# Swapping residues in a nanobody designed against a Bifidobacterium monooxygenase

The target is an antibiotic biosynthesis monooxygenase from Bifidobacterium.

Target sequence: MQTILTKCRIKPGKEALAHEWMHFLADHLEEGNATLPDEGVYIETWFLSEEPEGLWMYTYTIVDDVEVQQKQFKHSAHTIDDKHKAYMKECVDYDNIVMLKPSVTLGDYSVFGR

Starting nanobody (VHH), numbered sequentially along the chain: QVQLVESGGGSVQPGESLRLSCQASGRNFRDLDMAWYRQAPGKQRELVARILILGIQLYGDSAWGRFTISRDNTRNTVYLQMTSLNVEDTAVYYCNGREQNYYTGSVTERYWGRGTQVTVSS

Modelled complex:
Amino acid sequence: MQTILTKCRIKPGKEALAHEWMHFLADHLEEGNATLPDEGVYIETWFLSEEPEGLWMYTYTIVDDVEVQQKQFKHSAHTIDDKHKAYMKECVDYDNIVMLKPSVTLGDYSVFGR
Amino acid sequence: QVQLVESGGGSVQPGESLRLSCQASGRNFRDLDMAWYRQAPGKQRELVARILILGIQLYGDSAWGRFTISRDNTRNTVYLQMTSLNVEDTAVYYCNGREQNYYTGSVTERYWGRGTQVTVSS
């Protein structure tokens, strides 16, 4: 099980589209949640942050194995993932990406079993 | 302290494929984020593809659907498989290595190869 935070910049001029992307995910939660088991993803949380240098997207993920997740997402047959990938292509500046591992995690995991 | 040497460039016709290789020497290849950049004449250098140490593959606008980045940590090598090449892909392709502290997010070192020429012409 891996916990990862990624931070990437939204391309200048694509800020409105990035907000549209988040609304798309929010409007399709049931369908989006249904894609996660195939990828081995337990939690995927998305944040947009306005910072002095631009709009940034933070993604917090708890996953079984990132390498497996990447393979499953690449070959996904889920229709929602096609539109999700299109947003990624249009919005994300992968030249400005940082990945973080957790320094420490505190938690009461029993609440997720309810 | 890491040296990067690209190979596999050359001249091809539109629609053809090429595979670029980047051999790393020095320590800690498996701890580097690796990338391919390119620079066409008169243009700024742009990211083509990046592969992070956990195997996350990321592609710039020009590479979506046509190029694949991969790495072999036992051979200290990163690859770029390019398919469906067109004239706009003509550029010098540079291998890049990036050390990142994964607990602070800081980029501590960057390494560049000298580049390999790819020419697509009919």

Every structure and binding outcome here is a computer prediction, not a measurement.

Trial 1. Leu54Gln lowers predicted affinity. In the nanobody's CDR2, Leu54 rests against Ile4 and Met99 on the target's strands. Glutamine keeps Met99 but loses Ile4, and framework Trp64 parts from the target's Lys89. A polar amide is probably a poorer match for this greasy patch.

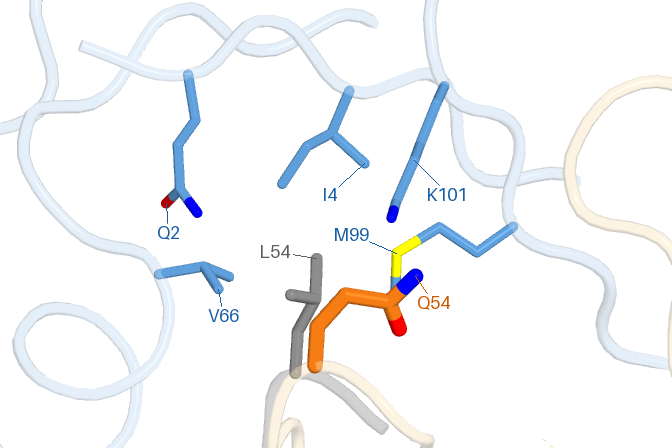
Leu54Gln near the target's Ile4, Val66 and Met99, with the old side chain gray, the new one orange and target residues blue. In every panel, a dashed line is a polar contact in that particular model; the description keeps to bonds found in a majority of the models.

Trial 2. Ile53Val + Tyr103Lys + Gly105Arg is predicted to be very harmful, leaving no reliable binding pose. In the parent sequence, CDR2's Ile53 touches the target's Met99, while in CDR3 Tyr103 lies against its Lys101 and Pro102, and Gly105 grazes Val98 and Leu100. Extra positive charge near Lys101 could be unwelcome, as could the shorter valine.

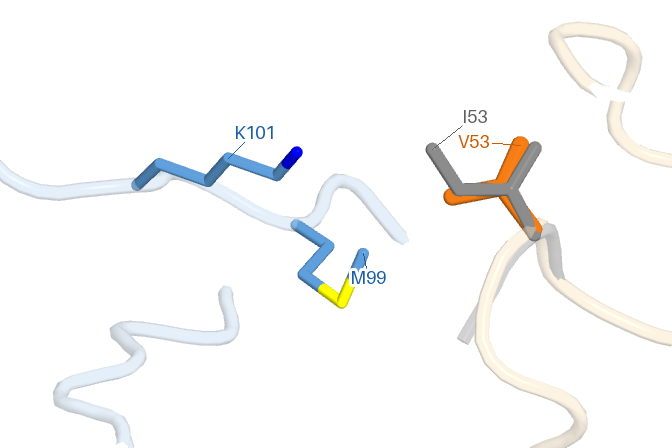
Ile53Val, overlaid on the parent's pose, beside the target's Met99 and Lys101.

Trial 3. Arg50Thr + Leu58Tyr + Tyr59Leu + Tyr103Asp underperforms in silico. Threonine gives up CDR2's salt bridge to the target's loop residue Asp95, and aspartate finds no lasting partner. Tyr58 still covers the target's Tyr94 and Ile97, and position 59 remains peripheral. Elsewhere, the backbone hydrogen bond from CDR3's Tyr102 to the target's Lys101 disappears, so the cost may be spread over both loops.

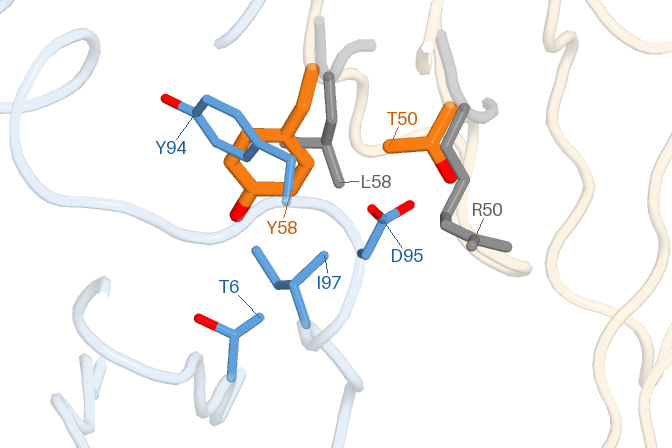
Leu58Tyr and Arg50Thr with the target's Tyr94, Asp95 and Ile97.

Trial 4. With Ile56Glu, predicted affinity decreases sharply and the complex cannot be placed with confidence. CDR2's Ile56 normally leans on Val66 and Gln70 of a target helix. A carboxylate here would likely pay to shed its water, with neither neighbour offering a positive charge in return.

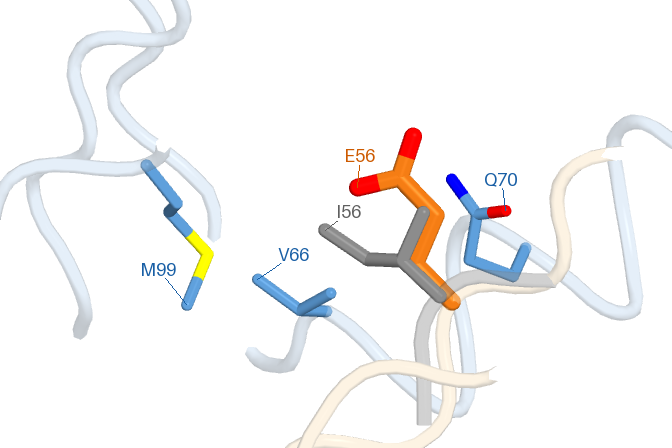
Ile56Glu, superimposed on the parent's pose, near the target's Val66, Gln70 and Met99.

Trial 5. Tyr102Trp ranks lower. Like tyrosine, tryptophan lies against the target's Met99 and Lys101, and it reaches Leu100 too. However, the backbone hydrogen bond to Lys101 is gone. The larger ring may nudge CDR3 out of alignment, at a cost the extra packing does not repay.

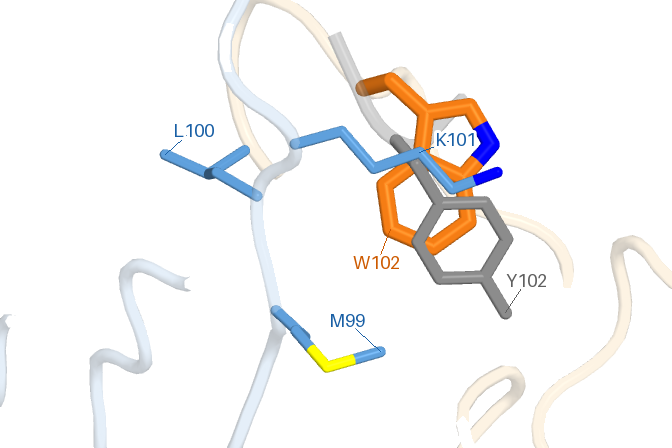
Tyr102Trp alongside the target's Met99, Leu100 and Lys101.

Trial 6. Leu58Ile is predicted to be harmful. Both isomers touch the target's Tyr94 and Ile97, so the local contacts do not explain it. Framework residues Leu47 and Trp64 lose touch with the target's Asp95 and Lys89 respectively, which suggests that branching next to the backbone slightly changes how the nanobody sits.

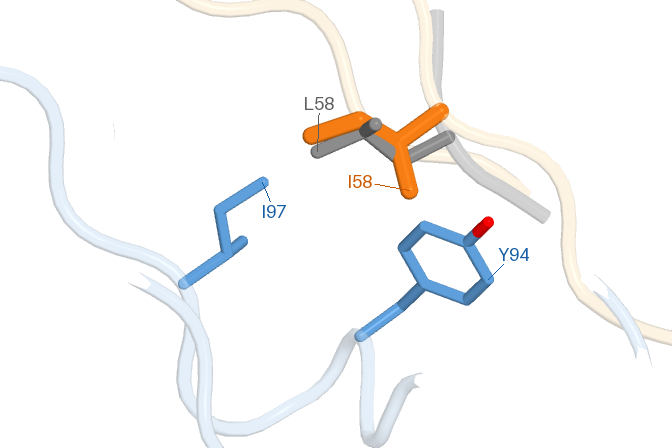
Leu58Ile against the target's Tyr94 and Ile97.

Trial 7. Arg50Lys + Leu58Met + Gln100Pro + Tyr102Arg ranks far lower, and no dependable pose emerges. CDR3's Gln100 had touched the target's Val98 and hydrogen-bonded to the backbone of Met99. Proline might distort that stretch, and Arg102 would bring positive charge beside the target's Lys101. The contacts with its Asp95, Tyr94 and Ile97 are also at stake, so no single swap can be blamed.

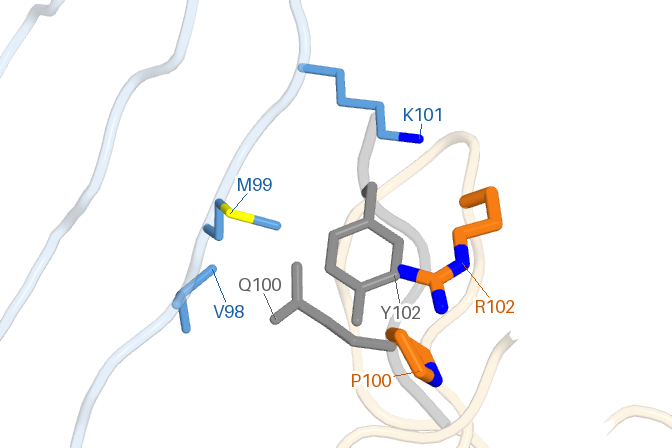
Tyr102Arg and Gln100Pro, laid over the parent's pose, with the target's Val98, Met99 and Lys101.

Trial 8. Arg50Leu + Leu52Ile + Ile56Lys + Leu58Asp greatly underperforms in silico, without a trustworthy pose. These CDR2 swaps remove the charge that pairs with the target's Asp95, reshape a contact with Met99, and put charges where hydrocarbon had met Val66, Tyr94 and Ile97. The loop's chemistry plausibly no longer matches the surface opposite.

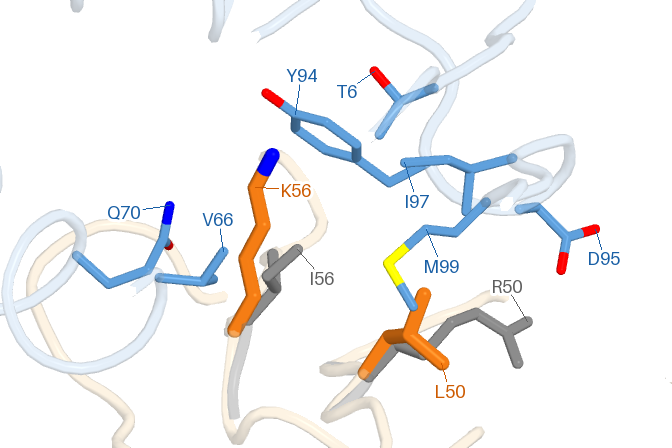
Ile56Lys and Arg50Leu, placed on the parent's pose, among the target's Val66, Gln70, Tyr94 and Asp95.

Trial 9. For Leu54Lys + Leu58Tyr + Gln100Tyr + Tyr102Ile, predicted affinity decreases steeply. Lys54 loses the target's Ile4 and sits close to its Lys101, where the like charges probably repel. Ile102 retains the backbone bond to Lys101 but none of tyrosine's packing. The new tyrosines at 58 and 100 preserve their predecessors' contacts, making them less likely culprits.

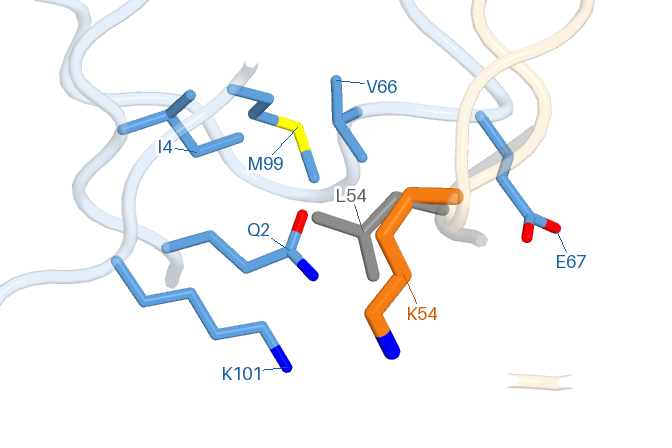
Leu54Lys near the target's Ile4, Met99 and Lys101.

Trial 10. Gly55Asn increases predicted affinity. Glycine has no steady partner at this CDR2 position, whereas asparagine reaches Glu67 on the target helix, resting against it and forming a hydrogen bond. An amide is a natural donor for a carboxylate, and this added contact likely explains the gain. The variant becomes the parent sequence.

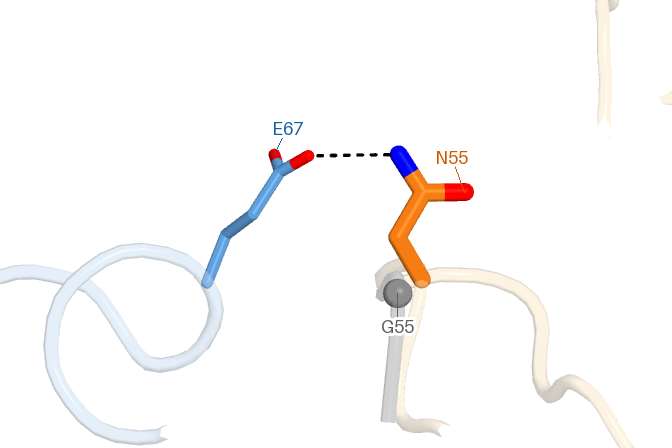
Gly55Asn next to the target's Glu67.

Trial 11. Arg50Met + Ile56Val + Leu58Met + Tyr102Trp is predicted to do considerable harm, and the pose becomes uncertain. Methionine cannot reproduce Arg50's salt bridge with the target's Asp95 or its hydrogen bond to the backbone of Tyr94. Valine offers less surface to the target helix, Met58 is more flexible than leucine, and Trp102 has already underperformed alone.

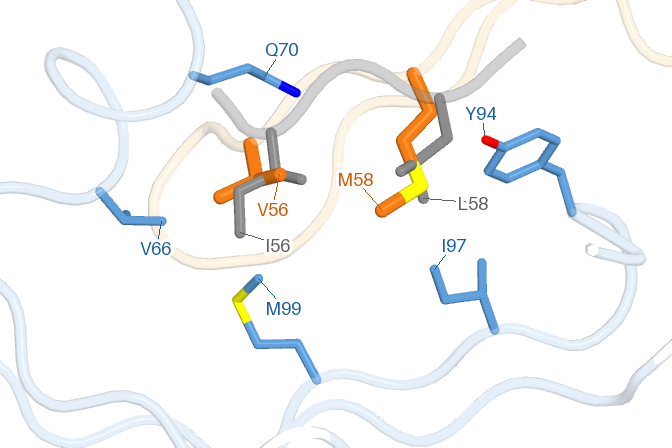
Ile56Val and Leu58Met with the target's Val66, Gln70, Tyr94 and Ile97.

Trial 12. Leu54Ser + Asn55Ser + Ile56Thr + Tyr102Phe ranks much lower, with no convincing pose. In the current parent sequence, Leu54 and Ile56 both touch the target's Val66, and Asn55 bonds to its Glu67. Small polar side chains probably leave that helix poorly covered. Phenylalanine removes only a hydroxyl from CDR3, but its effect cannot be separated out.

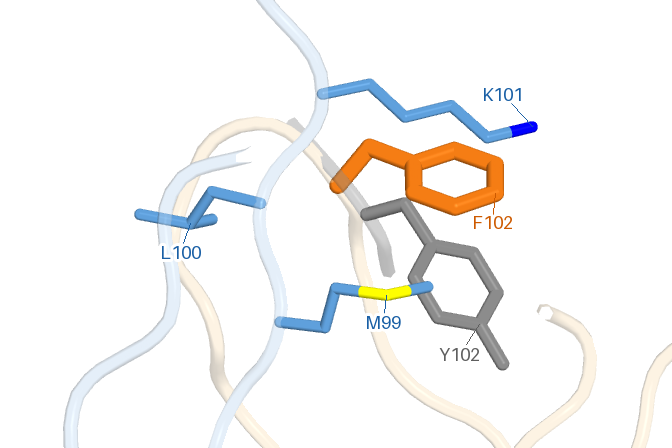
Tyr102Phe, overlaid on the parent's pose, by the target's Met99, Leu100 and Lys101.

Trial 13. Gln57Thr + Leu58Tyr + Gln100Val + Tyr102His outperforms the parent sequence in silico. In CDR2, Thr57 keeps a backbone hydrogen bond to the target's Gln70, and Tyr58 stays on its Tyr94 and Ile97. Val100 still touches the target's Val98 but gives up the bond to Met99's backbone. His102 now supplies that bond while keeping its backbone pairing with Lys101, a handover that may be useful. The gain comes despite Arg50 losing its salt bridge, and no swap can claim it alone. All four carry forward.

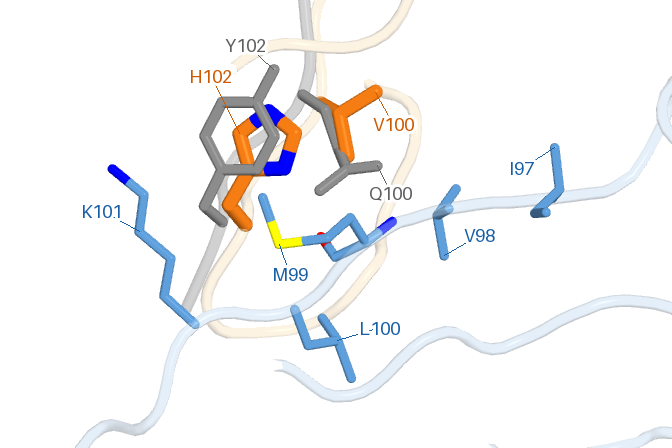
Tyr102His and Gln100Val along the target's Val98, Met99 and Lys101.

Trial 14. Predicted affinity falls a long way with Arg50Tyr + Arg98His + Tyr103Arg + Gly105Ser, and no clear pose remains. The nanobody's Arg50 and Arg98 had been hydrogen-bonding to the target backbone at Tyr94 and Ile97 respectively, and rings may lack the reach or geometry to do so. Arg103 could also repel the target's Lys101, while Ser105 adds bulk near its Val98 and Leu100.

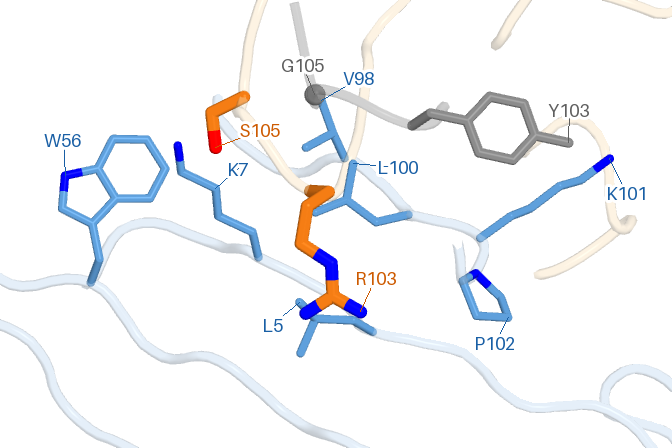
Tyr103Arg and Gly105Ser, superimposed on the parent's pose, near the target's Val98, Leu100, Lys101 and Pro102.

Trial 15. Val107Ile is predicted to be harmless, ranking about level with the parent sequence. The longer CDR3 side chain turns a glancing touch on the target's Val98 into proper packing, and Arg50 regains its salt bridge to Asp95. Neither yields a clear benefit, and valine stays.

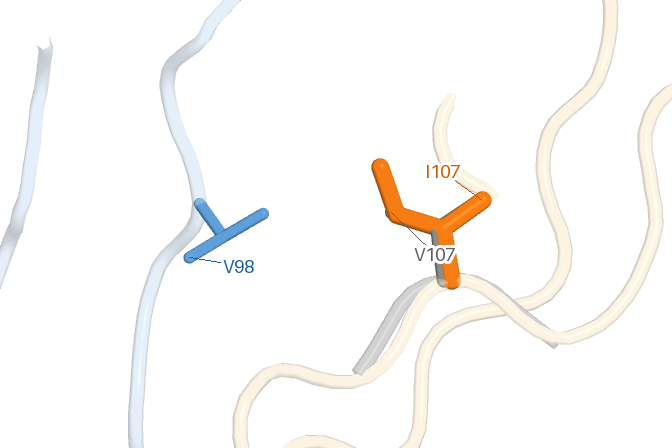
Val107Ile beside the target's Val98.

Trial 16. Asp31Glu + Ile56Leu + Tyr103Gln is predicted to be helpful. CDR1's Asp31 had no stable partner, but the longer glutamate forms a salt bridge with the target's Lys101. Leu56 keeps the target's Val66 and trades Gln70 for Met99, spanning helix and strand. Gln103 only brushes the surface, so tyrosine's packing there seems dispensable. Arg50's salt bridge to the target's Asp95 returns, and Arg98 adds a bond to that residue's backbone. The credit cannot be divided, and all three swaps join the parent sequence.

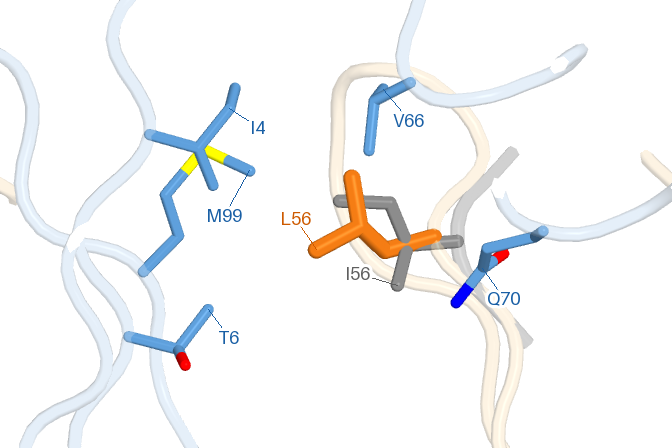
Ile56Leu among the target's Val66, Gln70 and Met99.

Trial 17. Arg50Lys + Leu56Ala + Arg98Val + His102Leu badly underperforms in silico, leaving the pose unresolved. Lysine keeps Arg50's charge but lacks its broad hydrogen-bonding tip, and alanine is probably too short to span the target's Val66 and Met99. The nanobody's Val98 and Leu102 cannot make the side-chain hydrogen bonds that had held the target backbone at Asp95, Ile97 and Met99.

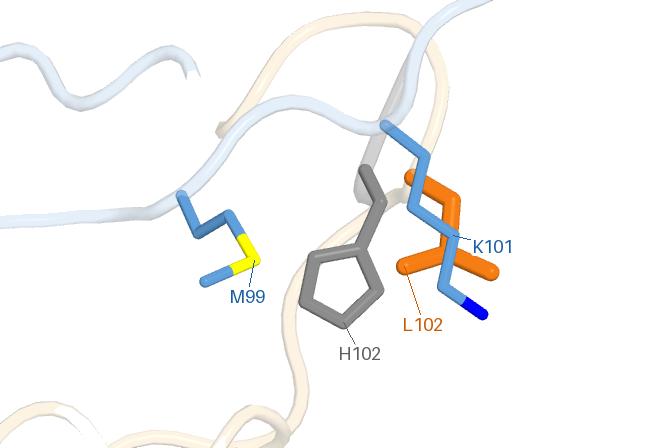
His102Leu, laid over the parent's pose, with the target's Met99 and Lys101.

Trial 18. Ile53His + Tyr58Lys + Arg98Lys + Val100Ala ranks far lower and gives no credible pose. Histidine brings polarity to the target's Met99, Lys58 puts a charge against its Tyr94 and Ile97, and alanine offers less surface to its Val98. Lysine may also fail to reproduce Arg98's bonds to the target backbone. Any of these could contribute.

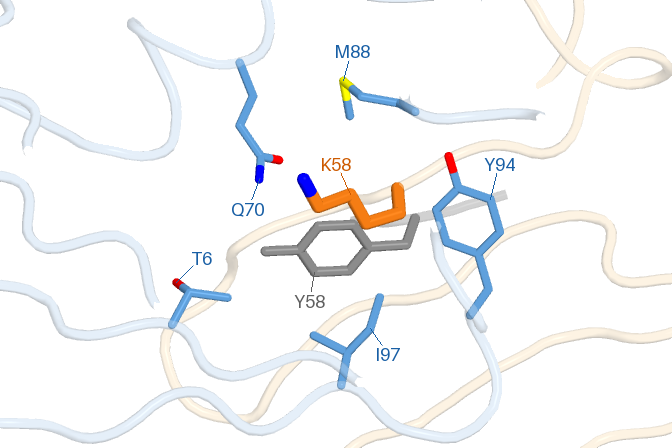
Tyr58Lys near the target's Tyr94 and Ile97.

The best design overall comes from trial 16 and ranks far above the start, with a confidently predicted interface. It carries Asp31Glu + Gly55Asn + Ile56Leu + Gln57Thr + Leu58Tyr + Gln100Val + Tyr102His + Tyr103Gln.

Final nanobody sequence: QVQLVESGGGSVQPGESLRLSCQASGRNFRELDMAWYRQAPGKQRELVARILILNLTYYGDSAWGRFTISRDNTRNTVYLQMTSLNVEDTAVYYCNGREVNHQTGSVTERYWGRGTQVTVSS

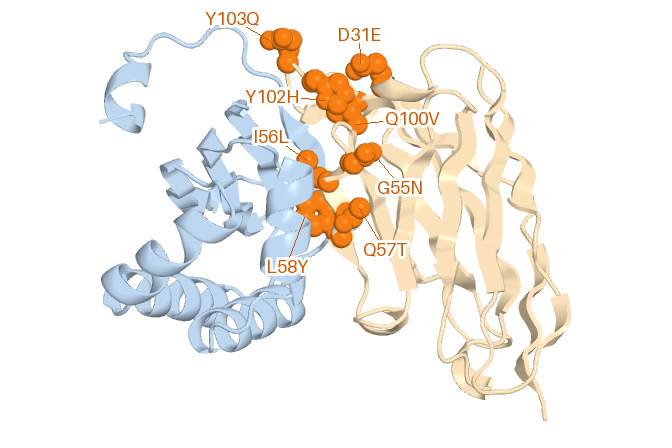
The whole final complex, with the target pale blue, the nanobody pale orange and side chains that differ from the start as orange spheres.

The predictions favor a binder with a hydrophobic centre and well-placed polar contacts around it. Nanobody positions 53, 54 and 56 suit sizeable aliphatic side chains that cover the target's Met99 and Val66. Position 58 suits leucine or tyrosine against the target's Tyr94 and Ile97, and valine at 100 fits against its Val98.

Around that centre, they favor asparagine at 55 for the target's Glu67, the clearest gain from a lone swap. The best design also has Thr57 bonding to the target's Gln70, Glu31 pairing with its Lys101, and His102 holding its backbone at Met99 and Lys101, though each arrived with other swaps. Arginines at 50 and 98 engage the target from Tyr94 to Ile97, supported by framework Tyr37 and Leu47. Every variant replacing either arginine ranks lower, although neither was changed alone.

The predictions argue against polar or charged side chains at 54 and 56, and against tryptophan at 102 or isoleucine at 58. On the weaker evidence of combined swaps, they also discourage charge at 58, small residues at 56, and new positive charge near the target's Lys101.